Researcher: The target is the putative HNH nuclease YajD: MLKSCVYCGDIHDRKYVCDKKPNKQKVISKADKFRWTKAWQNKRKYIRDRDRHMCQVCLRELYNTQQRYNYTNIQVHHVVPLVEDFSKRLDDSNLISVCTYHHSMAERGEISREELFNIK

The starting design is an 84-residue minibinder: NRLEPFDSFFNLTASILLNEVDEQLRGNPKLRAAKREFKRRARAAKKRLTKLLKDNPGITQDQIFEKALKELEGISADVKKKAQ

Predicted complex (target, then binder):
């Protein structure tokens, strides 16, 4: 059974041990604990529904978009990362649905935070 | 096969918008009627757009998805407005 992974945000089999899952001997960060919370799971669902389960960058046909209405492998991205400003962790304006391709671009800084905040 | 992706996209989008109607009209005495109308119109739209897709090889996936999204959002707006 496929399910969204609470640690990486990707969909994989529920029996799959995600390589991002912390092990028992690691110090568990505040960001890691947050991703386990019900508050985050509920907010993630809300944001995905707000974004109609589509990549918002693809919807605006930006950055090598191949399909405008892209609804597969969608992750919810924190524009300001949790490690930079934890207080924005549940702010709707700081959250946006993106596909794997555009998520990677955002993480590399190839899509600016200003652009991501201005996507309507 | 264009039919399977369209069926999946349409059903997902309809489900999202129906849940939105349910949430926004919570406690409204017209909620049950609004949901019934949404479902009826969505079902009809799906049949029409499925036939359109079958009959027109030149329609792209983005084109039929756009039509579906616009119709479903219109239905959602109409039923919410009628309940107000």
């Amino acid at each position: 059974m496929l399910k969204s992974c609470v640690y990486c945000g990707d969909i994989h089999d529920r029996k799959y041990v995600c390589d991002k899952k912390p092990n028992k001997q690691k110090v568990i960060s505040k960001a890691d604990k947050f991703r386990w919370t019900k508050a985050w799971q509920n907010k993630r669902k809300y944001i995905r529904d707000r974004d109609r389960h589509m990549c918002q960058v693809c919807l605006r046909e930006l950055y090598n978009t191949q399909q405008r209405y892209n609804y597969t492998n969608i992750q919810v991205h924190h524009v300001v990362p949790l490690v930079e400003d934890f207080s924005k962790r549940l702010d709707d304006s700081n959250l946006i649905s993106v596909c794997t391709y555009h998520h990677s671009m955002a993480e590399r800084g190839e899509i600016s935070r200003e652009e991501l905040f201005n996507i309507k | 096969n264009r039919l399977e992706p369209f069926d999946s996209f349409f059903n997902l989008t309809a489900s999202i918008l129906l849940n939105e109607v349910d949430e926004q009209l919570r406690g409204n005495p017209k909620l049950r009627a609004a949901k019934r109308e949404f479902k009826r119109r969505a079902r009809a739209a799906k049949k029409r757009l499925t036939k359109l897709l079958k009959d027109n090889p030149g329609i792209t996936q983005d084109q039929i998805f756009e039509k579906a999204l616009k119709e479903l959002e219109g239905i959602s707006a109409d039923v919410k407005k009628k309940a107000q």

Where do they meet?

Modeller: All structures and binding outcomes here are computed, not measured. The binder's first helix lies against target D49, R52, H53, M54 and Y71. Its third helix meets the target loop carrying Q67, R68, Y69 and Y71, and also reaches R52.

Researcher: How does the first step, P5F/Q61N/D62F/F65V, fare?

Modeller: Binder P5 makes a backbone hydrogen bond with target Y71, Q61 bonds to Q67, D62 bonds to the backbone of R68 and Y69, and F65 rests against Y69 and Y71. The variant is a far poorer predicted binder. No reliable bound arrangement emerges, and the damage cannot be assigned to one substitution.

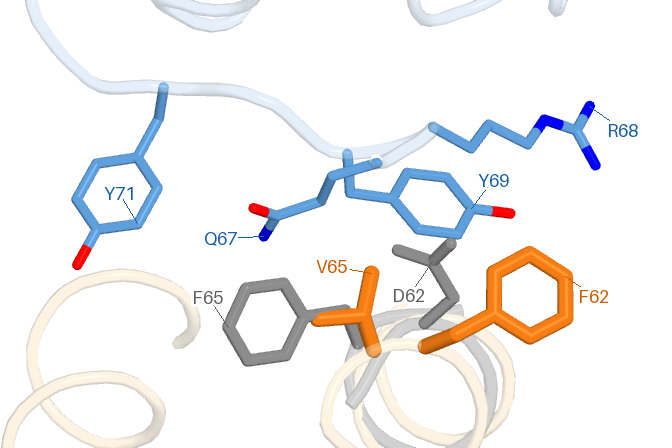
D62F and F65V beside target Q67, R68, Y69 and Y71, with old side chains gray, new ones orange and target residues blue. Each close-up shows one of several predicted models, with close polar atoms joined by dashes; some don't hold up in repeat predictions, and the text doesn't count them.

Researcher: What about S8E?

Modeller: Binder S8 only grazes target Y71. The substitution scores above the starting design and gives a new incumbent, the best design so far. Glutamate lies against Y71 and hydrogen-bonds to it, so an acidic group probably suits this tyrosine.

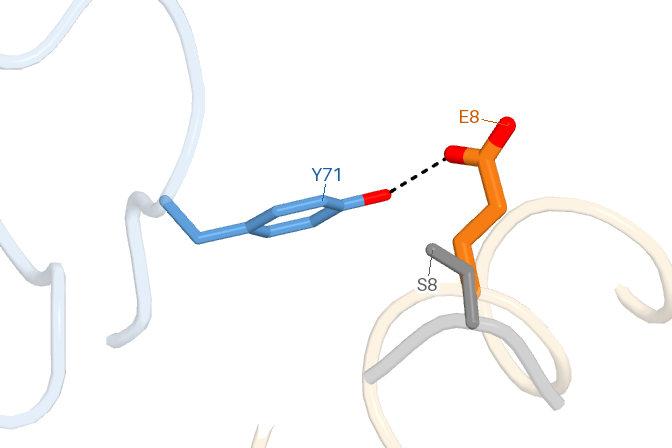
S8E beside target Y71.

Researcher: And F65M, on that background?

Modeller: The binder's F65 ring touches target Y69 and Y71. Replacing it is predicted to be harmful. Methionine keeps only Y69, suggesting that a flexible chain spans the two tyrosines less well than a broad ring.

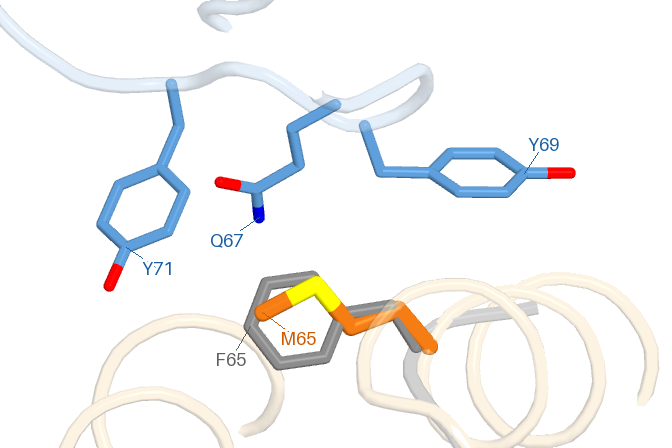
F65M with target Q67, Y69 and Y71.

Researcher: What does I16D/Q61L/D62W/E73D do?

Modeller: Binder I16 sits against target D49, R52 and H53, Q61 brushes Q67, D62 holds the loop backbone, and E73 forms a salt bridge with R52. The combination scores far below the incumbent, with no dependable placement. An acid near D49 or a bulky ring at the loop could be responsible, but neither is isolated.

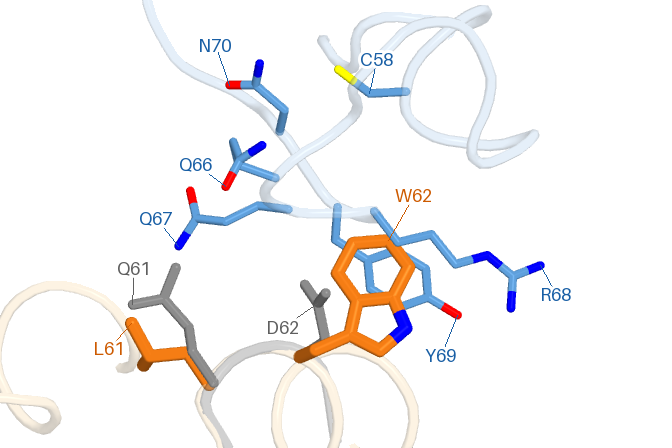
D62W and Q61L, overlaid on the earlier pose, near target Q67, R68 and Y69.

Researcher: How about E20V?

Modeller: Binder E20 is salt-bridged to target R52. Valine is predicted to destabilize the complex. It touches H53 instead, and the binder shifts: T13 and I16 reach target Y71, while E8 leaves it and F9 leaves target M54. The salt bridge may help position this version of the binder.

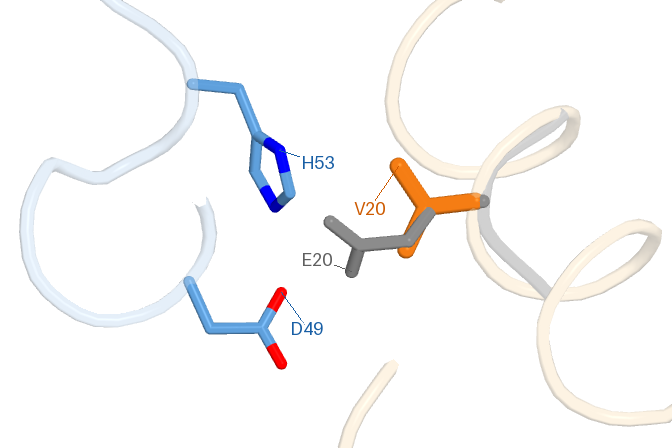
E20V near target D49 and H53, with the old binder overlaid on the new pose.

Researcher: What happens with F9G?

Modeller: Binder F9 nestles among target M54, Y69 and Y71. The glycine variant is a much poorer predicted binder and cannot be placed with confidence. Removing the ring probably empties a hydrophobic contact, and glycine may also loosen the helix.

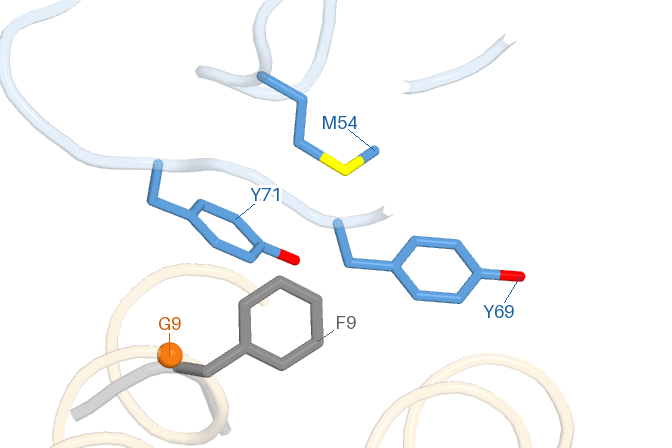
F9G with target M54, Y69 and Y71.

Researcher: And I16S?

Modeller: Binder I16 contacts target D49, R52 and H53. Serine is predicted to be helpful and joins S8E in the incumbent. It still meets D49 and R52, while binder N19 gains a hydrogen bond to D49, and E66 one to Y69. A small polar residue plausibly fits this charged patch better.

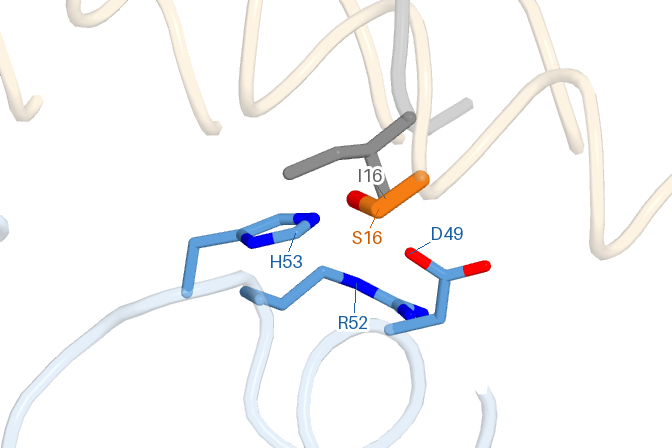
I16S beside target D49, R52 and H53.

Researcher: What does F9Y give?

Modeller: Binder F9 still touches target M54, Y69 and Y71. This step scores far below the incumbent. The ring loses Y69, and binder E66 loses its hydrogen bond there, although S16 gains bonds to target D49 and H53. The added hydroxyl seems hard to accommodate.

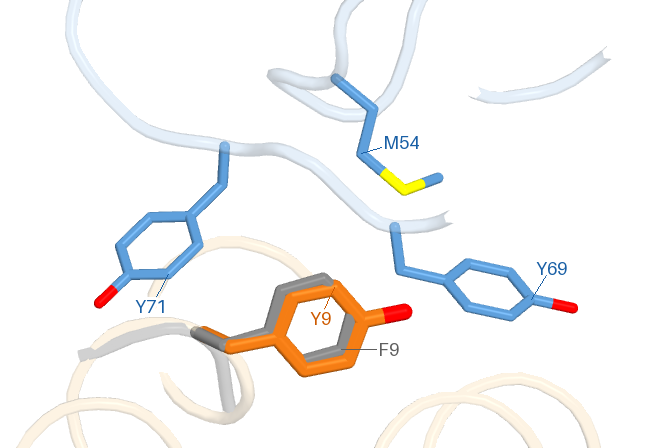
F9Y with target M54, Y69 and Y71.

Researcher: How does L17Q compare?

Modeller: Binder L17 leans on target R52. Glutamine makes a poorer predicted binder. It hardly reaches R52, whose salt bridge switches from binder E20 to E73. Leucine probably supports the arginine's hydrocarbon stem better.

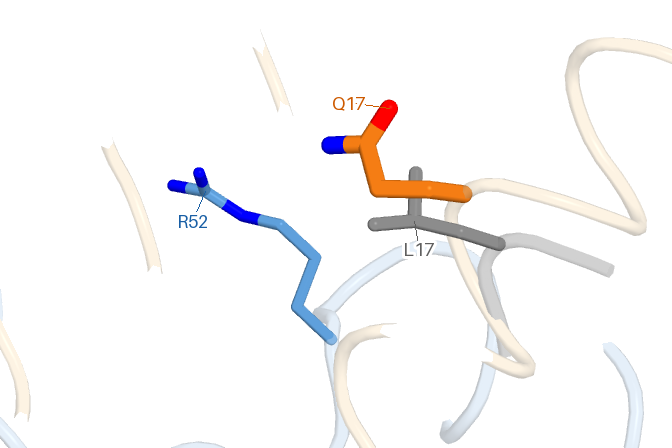
L17Q beside target R52.

Researcher: What about P5Q/D62N/F65V/G74A?

Modeller: Binder P5 bonds with target Y71, D62 lies along Q67 to Y69, F65 covers both tyrosines, and G74 has no lasting partner. The set is predicted to destabilize the complex greatly. N62 keeps the backbone bonds and V65 still meets both tyrosines. Q5 rests on Y71, but binder E8 and L12 lose it. That disruption may matter, though its source is unresolved.

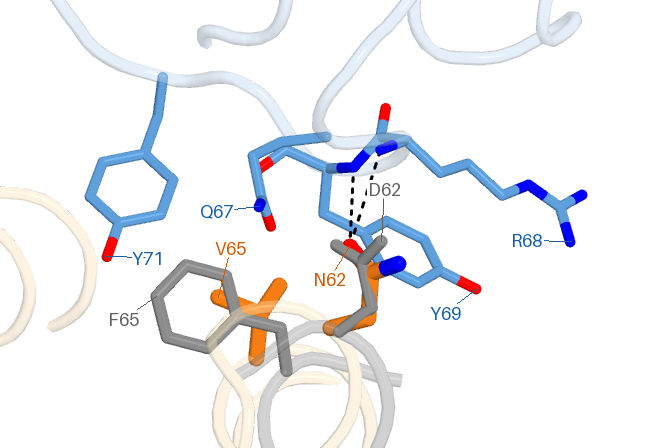
D62N and F65V with target Q67, R68, Y69 and Y71.

Researcher: And E8M?

Modeller: Binder E8 touches and hydrogen-bonds to target Y71. Methionine is predicted to be very harmful. It stays against the tyrosine without bonding, and binder E66 loses its bond to Y69. Nonpolar contact apparently cannot replace the acidic group.

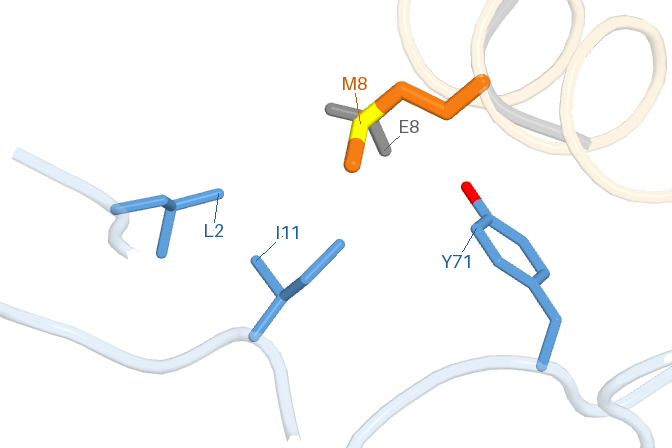
E8M near target L2, I11 and Y71, with the old binder overlaid on the new pose.

Researcher: What comes of L12Y?

Modeller: Binder L12 lies against target H53 and Y71. The variant scores far below the incumbent. Tyrosine keeps both partners, but binder S16 changes its hold on D49 and the bond from E66 to target Y69 disappears. The ring may be too bulky, though the contacts do not clearly explain so large a drop.

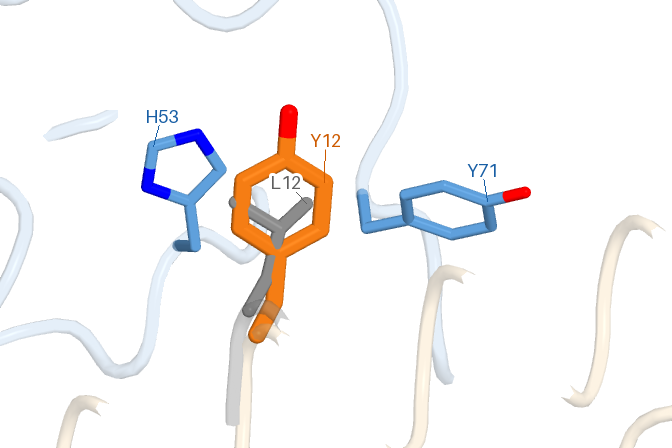
L12Y beside target H53 and Y71.

Researcher: How about E8F/L12Q/Q61N/E66K?

Modeller: Binder E8 and L12 share target Y71, L12 also meets H53, Q61 bonds to Q67, and E66 bonds to Y69. The result is a far poorer predicted binder, without a trustworthy bound structure. Losing the acid at position 8 echoes E8M, but any of the four could contribute.

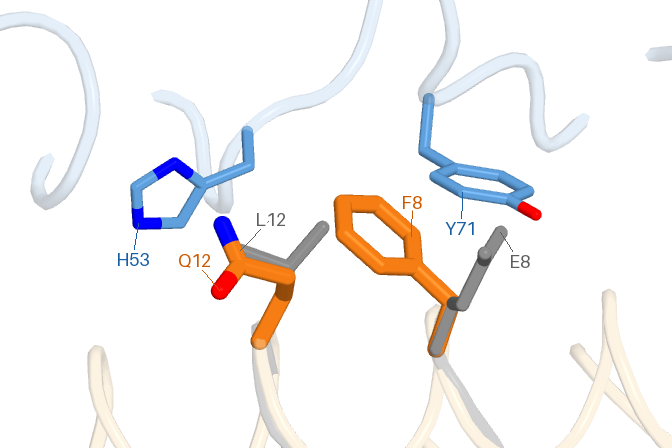
L12Q and E8F, overlaid on the earlier pose, near target H53 and Y71.

Researcher: What does E23R do?

Modeller: Binder E23 just skims target Y46. Arginine is predicted to stabilize the complex and is carried forward. It lies against Y46 and forms a salt bridge with target D49, which binder N19 now also presses against. The charge reversal probably pays by complementing that aspartate.

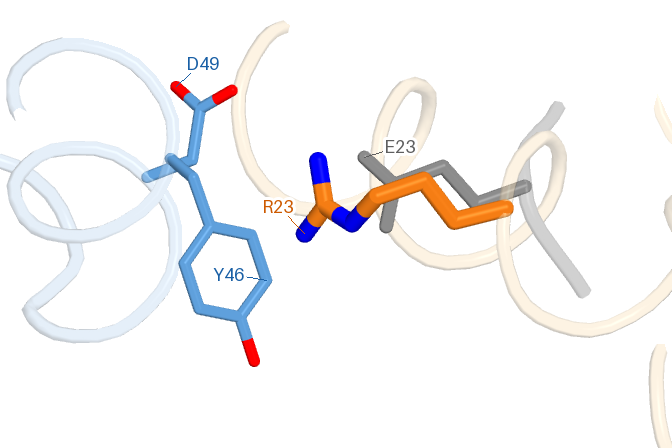
E23R beside target Y46 and D49.

Researcher: And E20A/R23K/E66A/L69E?

Modeller: Binder E20 pairs with target R52, R23 with Y46 and D49, and both E66 and L69 touch target Y69. This combination is predicted to be strongly harmful. A20 loses contact, K23 scarcely reaches Y46, A66 cannot hydrogen-bond to Y69, and binder D62 releases Q67 and R68. Binder E69 gains polar links to R52 and Y69, but these and other gains apparently fail to compensate.

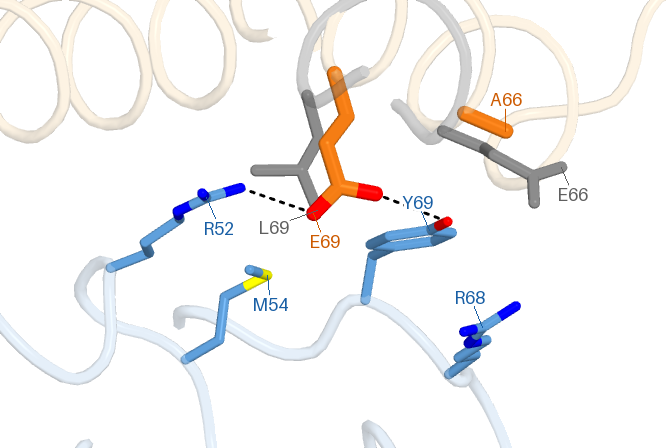
L69E and E66A with target R52, M54, R68 and Y69.

Researcher: How does L12I/T13V/E20V/D62N fare?

Modeller: Binder L12 meets target H53 and Y71, T13 grazes R52, E20 is salt-bridged to it, and D62 bonds to the loop backbone. The variant scores above the incumbent and replaces it. I12 and V13 keep similar contacts, V20 settles on target D49, and N62 only rests on Y69. Binder S16 now bonds to D49, R23 lies against it, and L69 reaches target M54, while E66 loses its hydrogen bond. A closer fit around D49 and M54 may outweigh the lost polar links. No substitution earns the credit alone, and the earlier E20V result suggests that context matters.

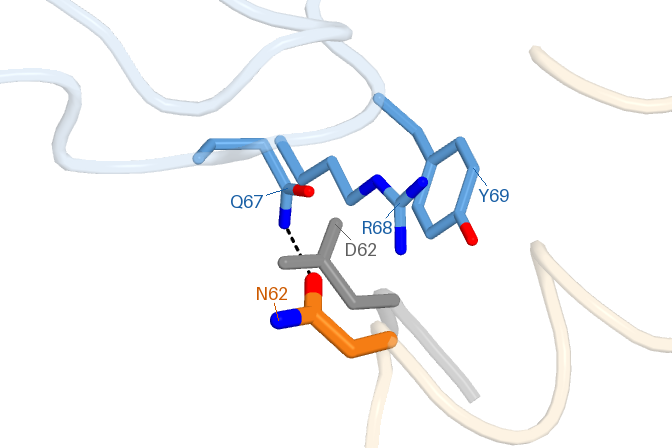
D62N beside target Q67, R68 and Y69.

Researcher: What about E8D?

Modeller: Binder E8 still touches and bonds to target Y71. Aspartate is predicted to be harmless, scoring about level, so the incumbent stays. D8 keeps the contact without the bond, while binder P5 regains a backbone bond with Y71. Set beside E8M, this suggests that acidic character matters more than that particular hydrogen bond.

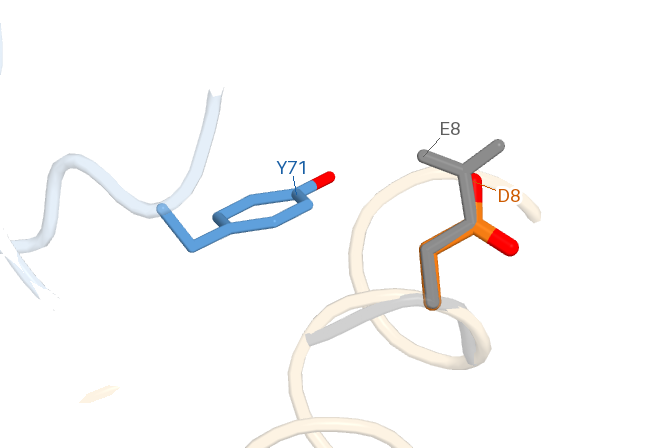
E8D beside target Y71.

Researcher: Which design is best overall?

Modeller: The one carrying S8E/L12I/T13V/I16S/E20V/E23R/D62N, a far better predicted binder than the start, with a confidently modelled interface: NRLEPFDEFFNIVASSLLNVVDRQLRGNPKLRAAKREFKRRARAAKKRLTKLLKDNPGITQNQIFEKALKELEGISADVKKKAQ

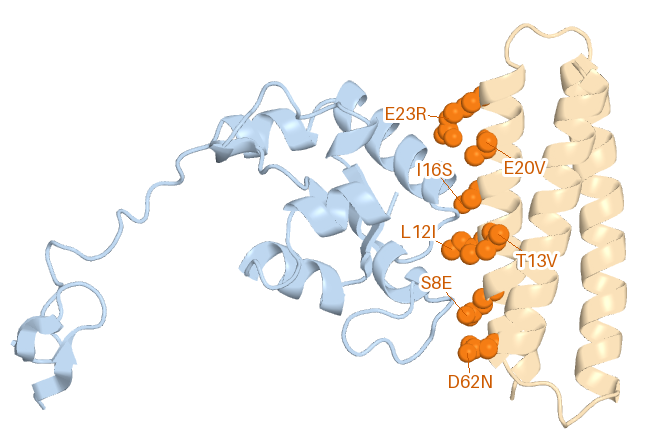
The final complex, with the target pale blue, the binder pale orange and side chains that differ from the start as orange spheres.

Researcher: What does this target want from a binder?

Modeller: The predictions favor a hydrophobic center against target M54, Y69 and Y71, built from binder F9 and F65 with L69 alongside. They prefer a medium aliphatic residue at binder position 12, against H53 and Y71, and an acid at position 8.

Around target D49 and R52, they favor a small polar residue at binder position 16, leucine at 17, and arginine at 23 to reach both Y46 and D49. In the best model, binder N19 also bonds to D49 and E73 pairs with R52. Valine at 20 and asparagine at 62 are favored only as part of a combination.

They argue against glycine or tyrosine at binder position 9, methionine at 8 or 65, tyrosine at 12 and glutamine at 17. Extra hydrogen bonds elsewhere do not appear to make up for a poorer fit against target Y69 and Y71.